# Interface mutations in a minibinder for a TusA family sulfurtransferase

The starting design was a helical minibinder of 79 residues, modelled against a TusA family sulfurtransferase from an unclassified Psychrobacter.

Target sequence: MSLSAHTAPTDAQPWLAKLPTEITETLTAPIETFIDGRNLACPMPLLKTKVGLRTVNMGNMLYLLATDPNSQTDIQAFCRQSNLPLYQYTTPNDTTEGFVYHFFILKSQ

Starting binder sequence: DVILRLRRFIKNNNNSLITIIARSFIRFLESGDGSPEEYVERYERFAKEFRKVIEEDDDDEEVKKSARELIDIIKELRQ

Folding the sequences together gives this model.
Amino acid sequence: MSLSAHTAPTDAQPWLAKLPTEITETLTAPIETFIDGRNLACPMPLLKTKVGLRTVNMGNMLYLLATDPNSQTDIQAFCRQSNLPLYQYTTPNDTTEGFVYHFFILKSQ
Amino acid sequence: DVILRLRRFIKNNNNSLITIIARSFIRFLESGDGSPEEYVERYERFAKEFRKVIEEDDDDEEVKKSARELIDIIKELRQ
């Protein structure tokens, strides 16, 4: 388990455990805030991300889950225009058809 | 047409968050997914939370004016 995964919020840890170790080992910055945006329609996951970033310290990450495929476009555009590094990974949704989208956003600005 | 108003709104605005949100609504409307009830619920919930974000985070009155305009456009979906 990477150092970033060790210090992540408790609610995030089961979700981090679903990711391959090589993915979580590439996340070298601490995960400070976790947002469970599953089952929220766009653009709500983006809005929660904007709010959540207010409390993330410079150099740390926000971790967002979403299930609406259109969140990928929203989050990618937001990070590109805000010059925030974005790391993504996708896992199957355990309870329904579809996917869970995992977003890690580094507050470097 | 709500889509046309959203496209004009994007053309006249430079705030990146607000224009990303407007494009997100255009994509939803153009997809044809969802019932009229889902449209209303999505936009009422969004408008409530978006007003809070604008009032707390941003002191720029021009940005707040643009955000309120976006909400007004989106409210037409209730009709």

All structures and outcomes described here were computed, and none was tested in the laboratory.

The binder sat on the target through helices 2 and 3. From helix 2, L17 and I20 covered a largely hydrophobic patch around target L46 and F78, while S24 and R27 made polar contacts with target D74. Binder I21, F25 and F46 surrounded P43 in the target's A41–P43 loop. Helix 3 continued across target M44 and L47 to R54, which formed salt bridges with binder E56 and D57. Each round was built on, and compared with, the best design so far, called the baseline.

## The hydrophobic patch and the edge at target R54

Round 1 changed I to G at position 20, where the isoleucine had packed against target L46, D74, A77 and F78. Predicted affinity decreased sharply, and the variant had no reliable placement on the target. Glycine probably both emptied the patch and loosened helix 2.

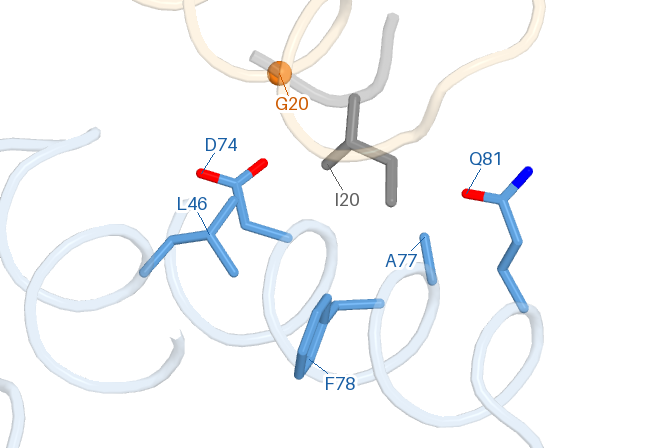
I to G at binder position 20 near target L46, D74, A77 and F78, with the old side chain gray, the new one orange and target residues blue. Throughout, dashed lines are the polar contacts of just the one model drawn; the text counts only contacts that most of the models share.

In round 2, F to M at position 50 replaced a ring resting on target L47. The variant was a poorer predicted binder. Methionine still reached L47, but binder F25 lost target P43, suggesting that the rigid ring helped organize the surrounding packing.

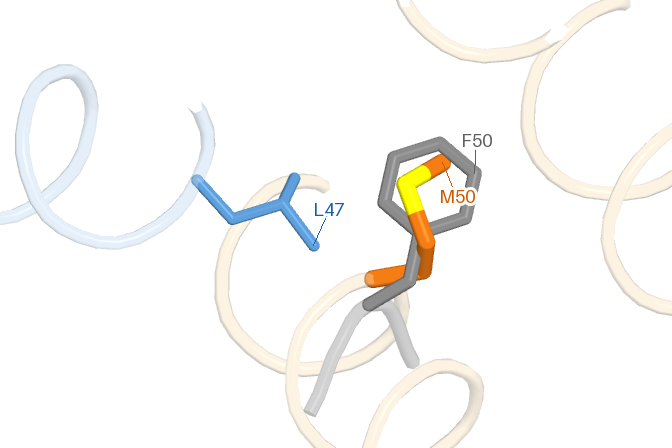
F to M at binder position 50, beside target L47.

Round 3 made D to S at position 57, a loop residue salt-bridged to target R54. Computed binding went up substantially, and the variant became the baseline. Serine only grazed R54, so the contacts do not explain the gain. One possibility is that removing a charge relieved repulsion within this very acidic binder loop.

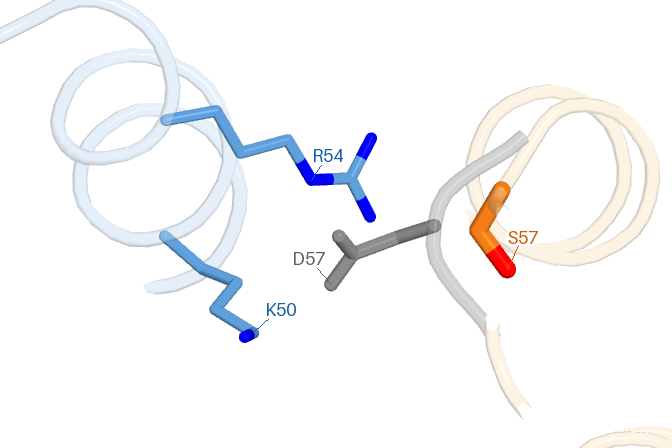
D to S at binder position 57, with target K50 and R54.

Round 4 changed D to Y at position 59, which had made only marginal contact with target R54. This was predicted to diminish binding greatly. Tyrosine packed against R54, while binder S24 lost its contact with target P43. The bulky ring may have shifted the binder or disturbed its loop.

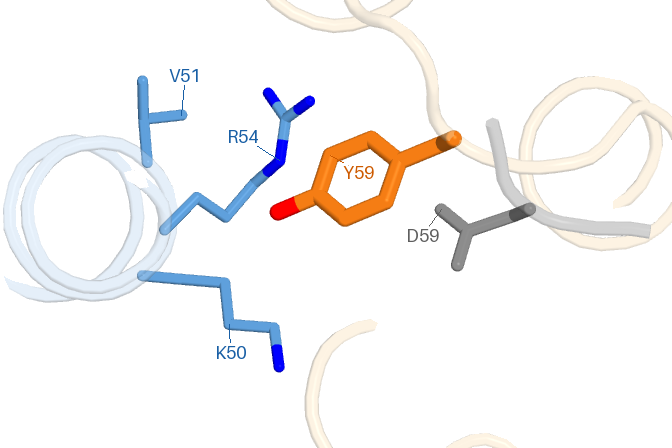
D to Y at binder position 59, with target K50, V51 and R54.

## The surface around target P43 and L47

Round 5 combined S to N at position 16, L to V at 17, I to R at 21 and F to L at 50. On the target, S16 had touched Q81, L17 had covered L46, K50 and F78, I21 had brushed P43 and L46, and F50 had met L47. The variant was a much poorer predicted binder, with no dependable pose. Shrinking hydrophobic side chains and placing a charge among them were plausible causes, though none was isolated.

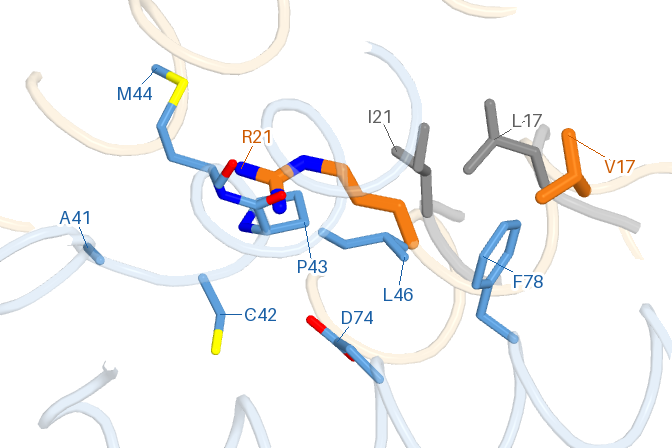
L to V at binder position 17 and I to R at 21, overlaid on the earlier pose near target P43, L46 and F78.

Round 6 brought F to W at position 25, S to Q at 31 and R to H at 42. F25 had rested on target P43, S31 had lacked a steady partner, and R42 had bonded to the backbone of target C42 and paired with target D68. Predicted affinity increased, and all three mutations entered the baseline. W25 stayed on P43, Q31 hydrogen-bonded to target N70, and H42 kept the backbone bond while packing against target A41. Binder F28 also reached A41, although L17 and I20 lost target L46. A closer fit around the target loop may have accounted for the shared gain.

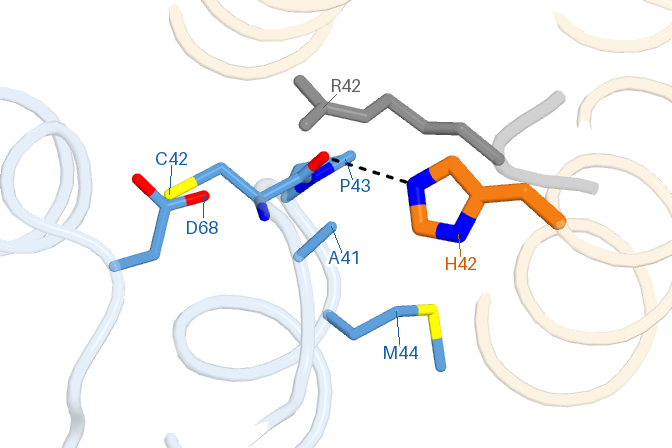
R to H at binder position 42, with target A41–M44 and D68.

Round 7 changed E to L at position 49. The glutamate had lain against target M44 and L47 and formed a salt bridge with target K48. Computed binding went down steeply, and no trustworthy pose emerged. Leucine would ordinarily suit those hydrophobic neighbors, so the failure may have depended on the surrounding binder sequence.

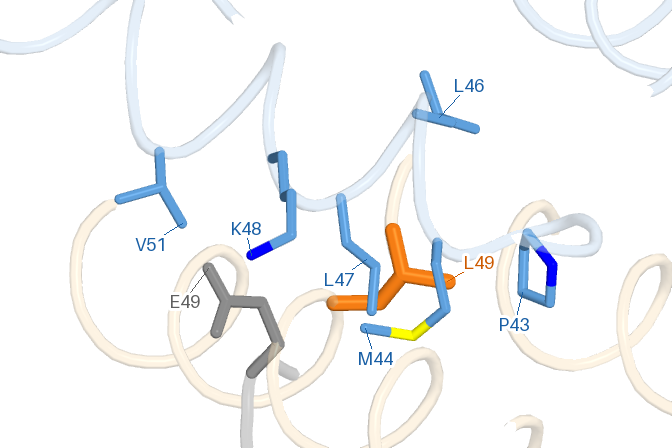
E to L at binder position 49, overlaid on the earlier pose near target M44, L47 and K48.

Round 8 introduced I to Y at position 20, S to V at 24, F to Y at 46 and V to M at 53. On the target, I20 had contacted A77 and F78, S24 had met P43 and bonded to D74, F46 had covered P43 and L47, and V53 had touched K50. Predicted affinity decreased greatly, leaving the placement uncertain. Crowding and the loss of the serine hydroxyl could both have contributed.

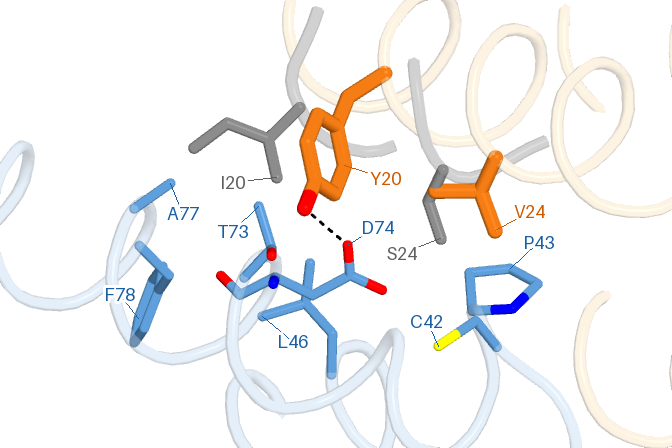
I to Y at binder position 20 and S to V at 24, near target P43, D74, A77 and F78.

Round 9 altered helix 3 with F to L at position 46, E to N at 49 and V to T at 53. These residues had together spanned target P43, M44, L47, K48 and K50. The set was predicted to diminish binding severely and gave no reliable complex. Smaller or more polar side chains probably covered this strip less well.

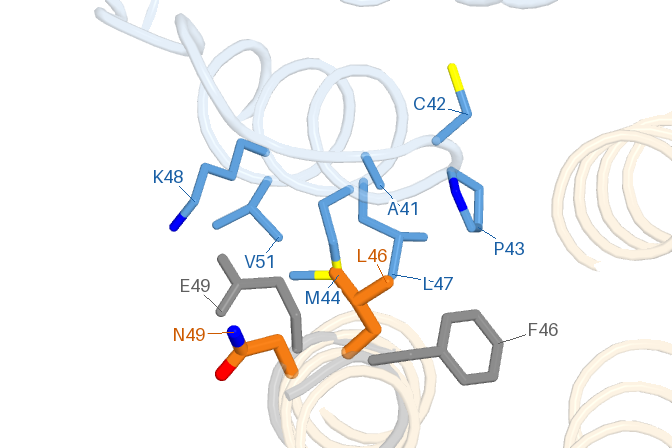
F to L at binder position 46 and E to N at 49, overlaid on the earlier pose near target P43, M44, L47 and K48.

## Target Q81, the A41–P43 loop and the helix between them

Round 10 made S to T at position 16, where serine had packed against and hydrogen-bonded to target Q81. Computed binding was essentially unchanged, and serine was retained. Threonine kept the packing without the hydrogen bond, and the bridge from binder E49 to target K48 also disappeared. Neither polar contact therefore seemed essential.

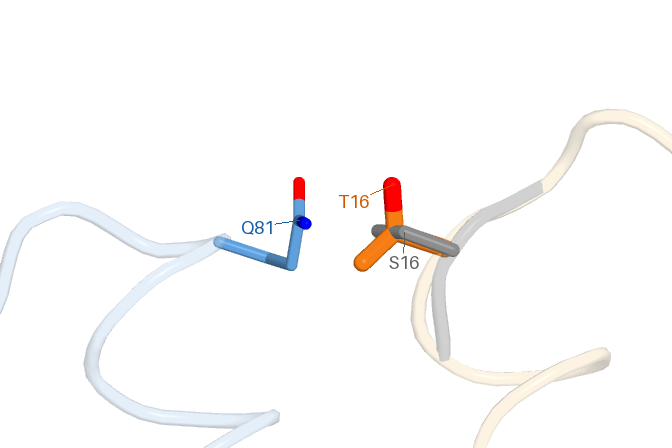
S to T at binder position 16, beside target Q81.

Round 11 combined Q to M at position 31, F to M at 46, F to Y at 50 and E to P at 56. On the target, Q31 had bonded to N70, F46 had met P43, both rings had touched L47, and E56 had paired with R54. The result was a far poorer predicted binder that could not be placed with confidence. Proline may have distorted helix 3, but lost polar contacts and altered rings offered other explanations.

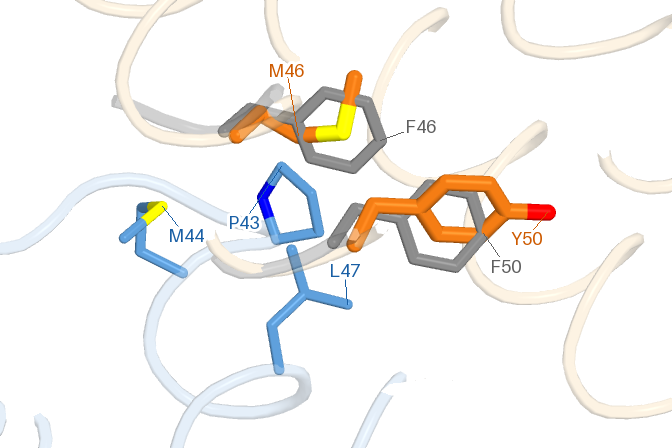
F to M at binder position 46 and F to Y at 50, with target P43, M44 and L47.

Round 12 made L to V at position 17, F to M at 46 and V to W at 53. L17 had contacted target K50 and F78, F46 target P43 and L47, and V53 target K50. Computed binding went down markedly. V17 kept its partners and W53 added target V51, but M46 traded P43 for target M44. Binder S16 and E56 also lost packing, hinting at a less even fit.

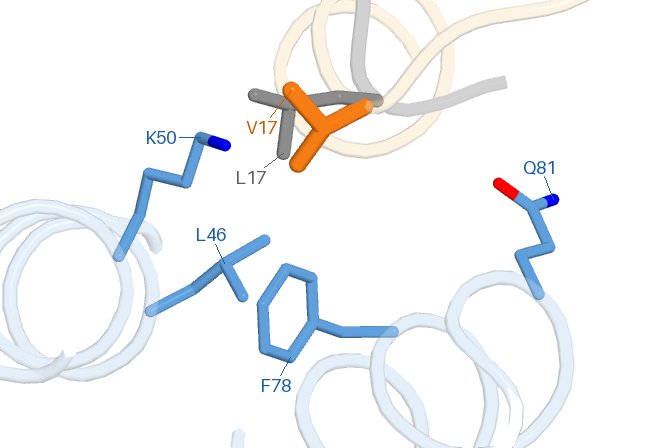
L to V at binder position 17, with target L46, K50, F78 and Q81.

In round 13, H to V at position 42 replaced the residue that lay against target A41 and bonded to the C42 backbone. Predicted affinity decreased sharply. Valine barely reached the loop, and binder I21 lost target L47. Histidine and the earlier arginine had both made the backbone bond, suggesting that this site needed a polar side chain with enough reach.

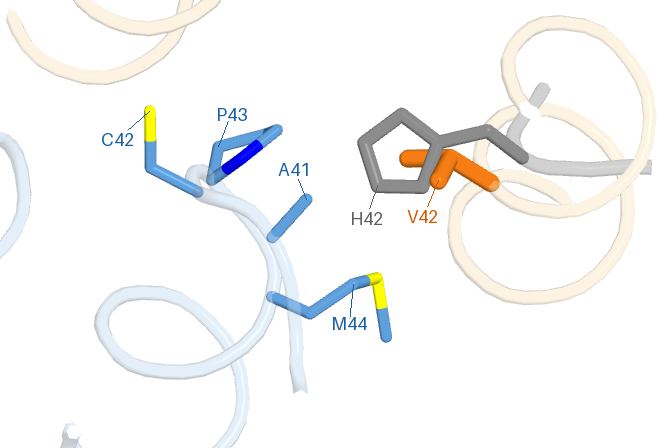
H to V at binder position 42, with target A41, C42, P43 and M44.

Round 14 comprised S to A at position 16, L to F at 17, R to A at 45 and E to L at 49. On the target, S16 had bonded to Q81, L17 had met K50 and F78, R45 had skimmed M44, and E49 had contacted M44, L47 and K48. The combination was predicted to boost binding and became the baseline. A16 still touched Q81, L49 covered M44 and L47, and both F17 and binder I21 gained target L46, probably filling the hydrophobic patch better.

The same leucine at 49 had sharply lowered predicted affinity in round 7, so its effect depended on context. Removing E49 alone may have left binder R45, one helical turn away, uncompensated near target K48. No variant tested this explanation separately.

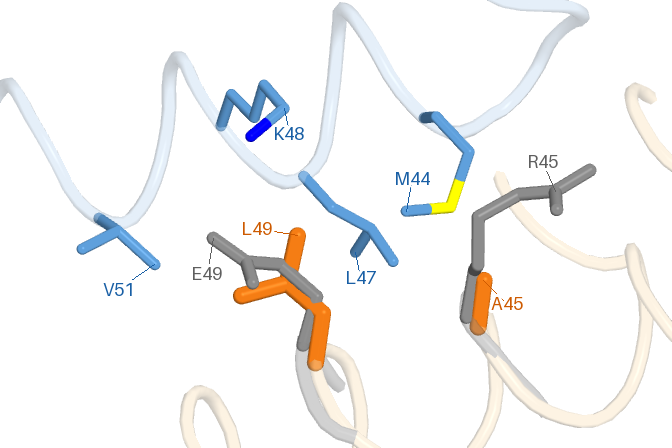
E to L at binder position 49 and R to A at 45, with target M44, L47 and K48.

## Aromatic contacts and their surroundings

Round 15 introduced F to Y at position 28, Q to S at 31, F to L at 46 and K to F at 52. On the target, F28 had met A41, Q31 had bonded to N70, F46 had covered P43 and L47, and K52 had grazed R54. Computed binding went down considerably. Y28, S31 and F52 had no stable partners, and L46 of the binder kept only P43. Binder W25 and H42 also lost packing, consistent with a looser hold on the target loop.

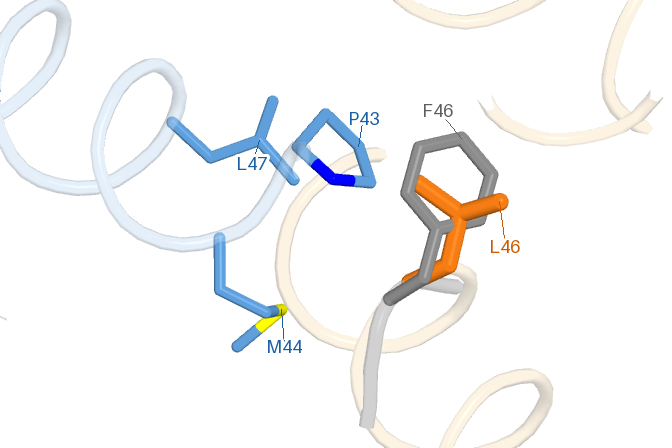
F to L at binder position 46, with target P43, M44 and L47.

Round 16 made F to I at position 17, S to P at 24 and V to Y at 53. F17 had covered target L46, K50 and F78, S24 had met target P43 and bonded to D74, and V53 had only brushed the target. The variant was a much poorer predicted binder. Y53 bonded to target K50 and R54, but I17 lost L46, P24 lacked the D74 bond, and binder I21 lost its packing. Proline may have bent helix 2.

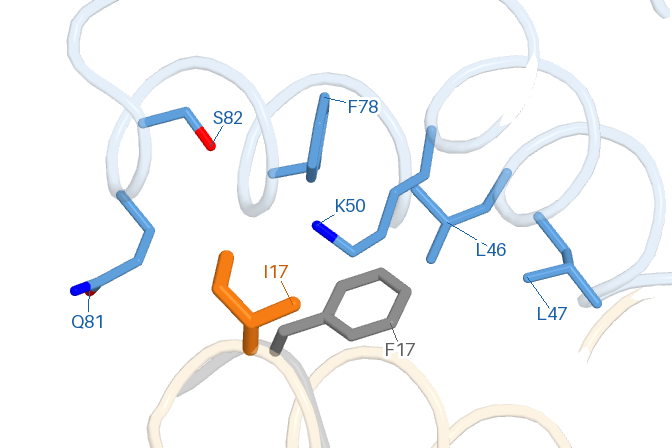
F to I at binder position 17, near target L46, K50, F78 and Q81.

Round 17 changed L to I at position 6, a helix 1 residue with no lasting target contact. Predicted affinity stayed about level, and leucine was kept. Isoleucine also remained clear of the target, as might be expected for a conservative swap outside the interface.

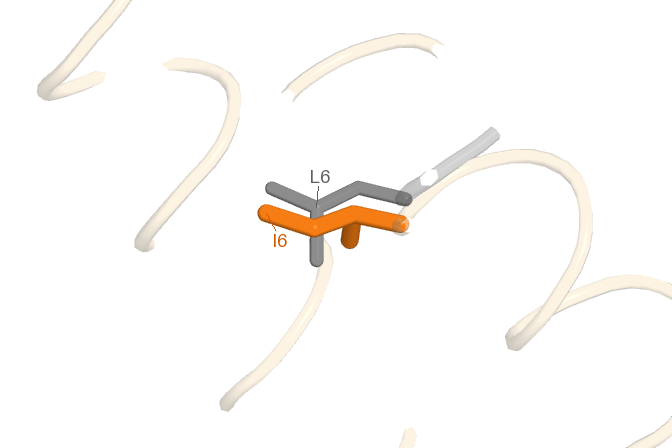
L to I at binder position 6, with no target residue near enough to show.

Round 18 combined I to F at position 20, I to P at 21, L to F at 49 and E to D at 56. On the target, I20 had touched A77, I21 had covered P43, L46 and L47, L49 had met M44 and L47, and E56 had paired with R54. These mutations were predicted to diminish binding strongly, and no reliable pose remained. A proline within helix 2 was a likely contributor, possibly compounded by the larger rings.

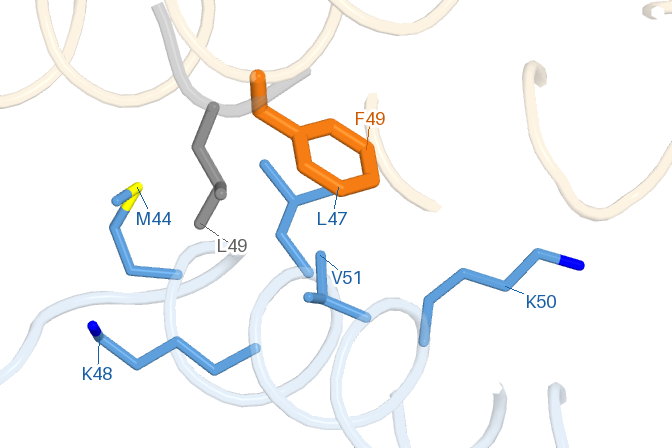
L to F at binder position 49, overlaid on the earlier pose near target M44, L47 and K48.

Round 19 made F to W at position 17, S to R at 24 and F to Y at 46. On the target, F17 had contacted L46, K50 and F78, S24 had met P43 and D74, and F46 had covered P43 and L47. Predicted affinity decreased by a wide margin. R24 bonded to the target N70 backbone and paired with D74, but W17 lost L46 and Y46 traded L47 for M44. Binder W25 also left P43, suggesting that the larger side chains displaced the central packing.

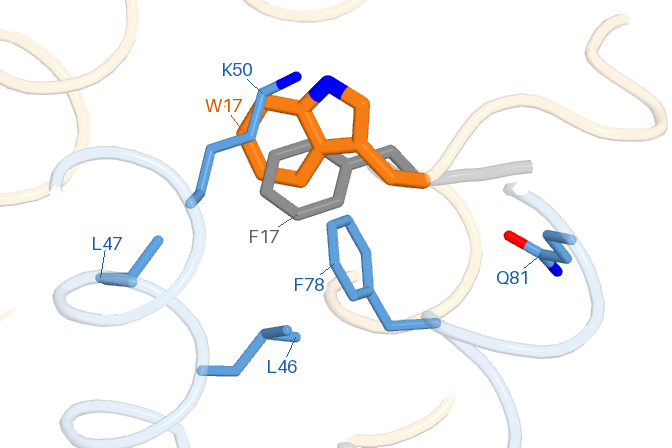
F to W at binder position 17, near target L46, K50 and F78.

## The resulting interface

The best design came from round 14 and carried the mutations of rounds 3, 6 and 14. It was a far better predicted binder than the starting design, and its interface was modelled with confidence.

Final binder sequence: DVILRLRRFIKNNNNAFITIIARSWIRFLEQGDGSPEEYVEHYEAFAKLFRKVIEESDDDEEVKKSARELIDIIKELRQ

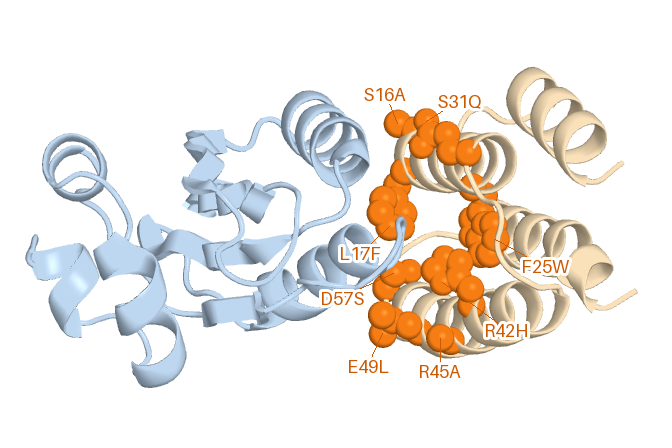
The final complex, with the target pale blue, the binder pale orange and side chains that differ from the start as orange spheres.

The predictions favored closely fitted hydrophobic side chains at the center. Binder F17, I20 and I21 covered the patch around target L46, A77 and F78, while W25, F28, F46, L49 and F50 covered target A41, P43, M44 and L47. Single mutations supported isoleucine over glycine at 20 and phenylalanine over methionine at 50. Every variant replacing F46 had much lower predicted affinity, although each carried other changes. Leucine at 49 was favored only together with A16, F17 and A45.

Around that center, the predictions favored a polar residue at binder position 42 able to reach the target C42 backbone. The best design also held target D74 with S24 and R27, N70 with Q31, and R54 with E56. Position 16 tolerated small side chains, and serine was preferred to aspartate at 57 despite the lost salt bridge.

The predictions argued against glycine at binder position 20, valine at 42 and tyrosine at 59. With less certainty, they also disfavored prolines in the contacting helices and bulky residues at 20, 24 and 53. New peripheral contacts did not compensate when the central packing was lost.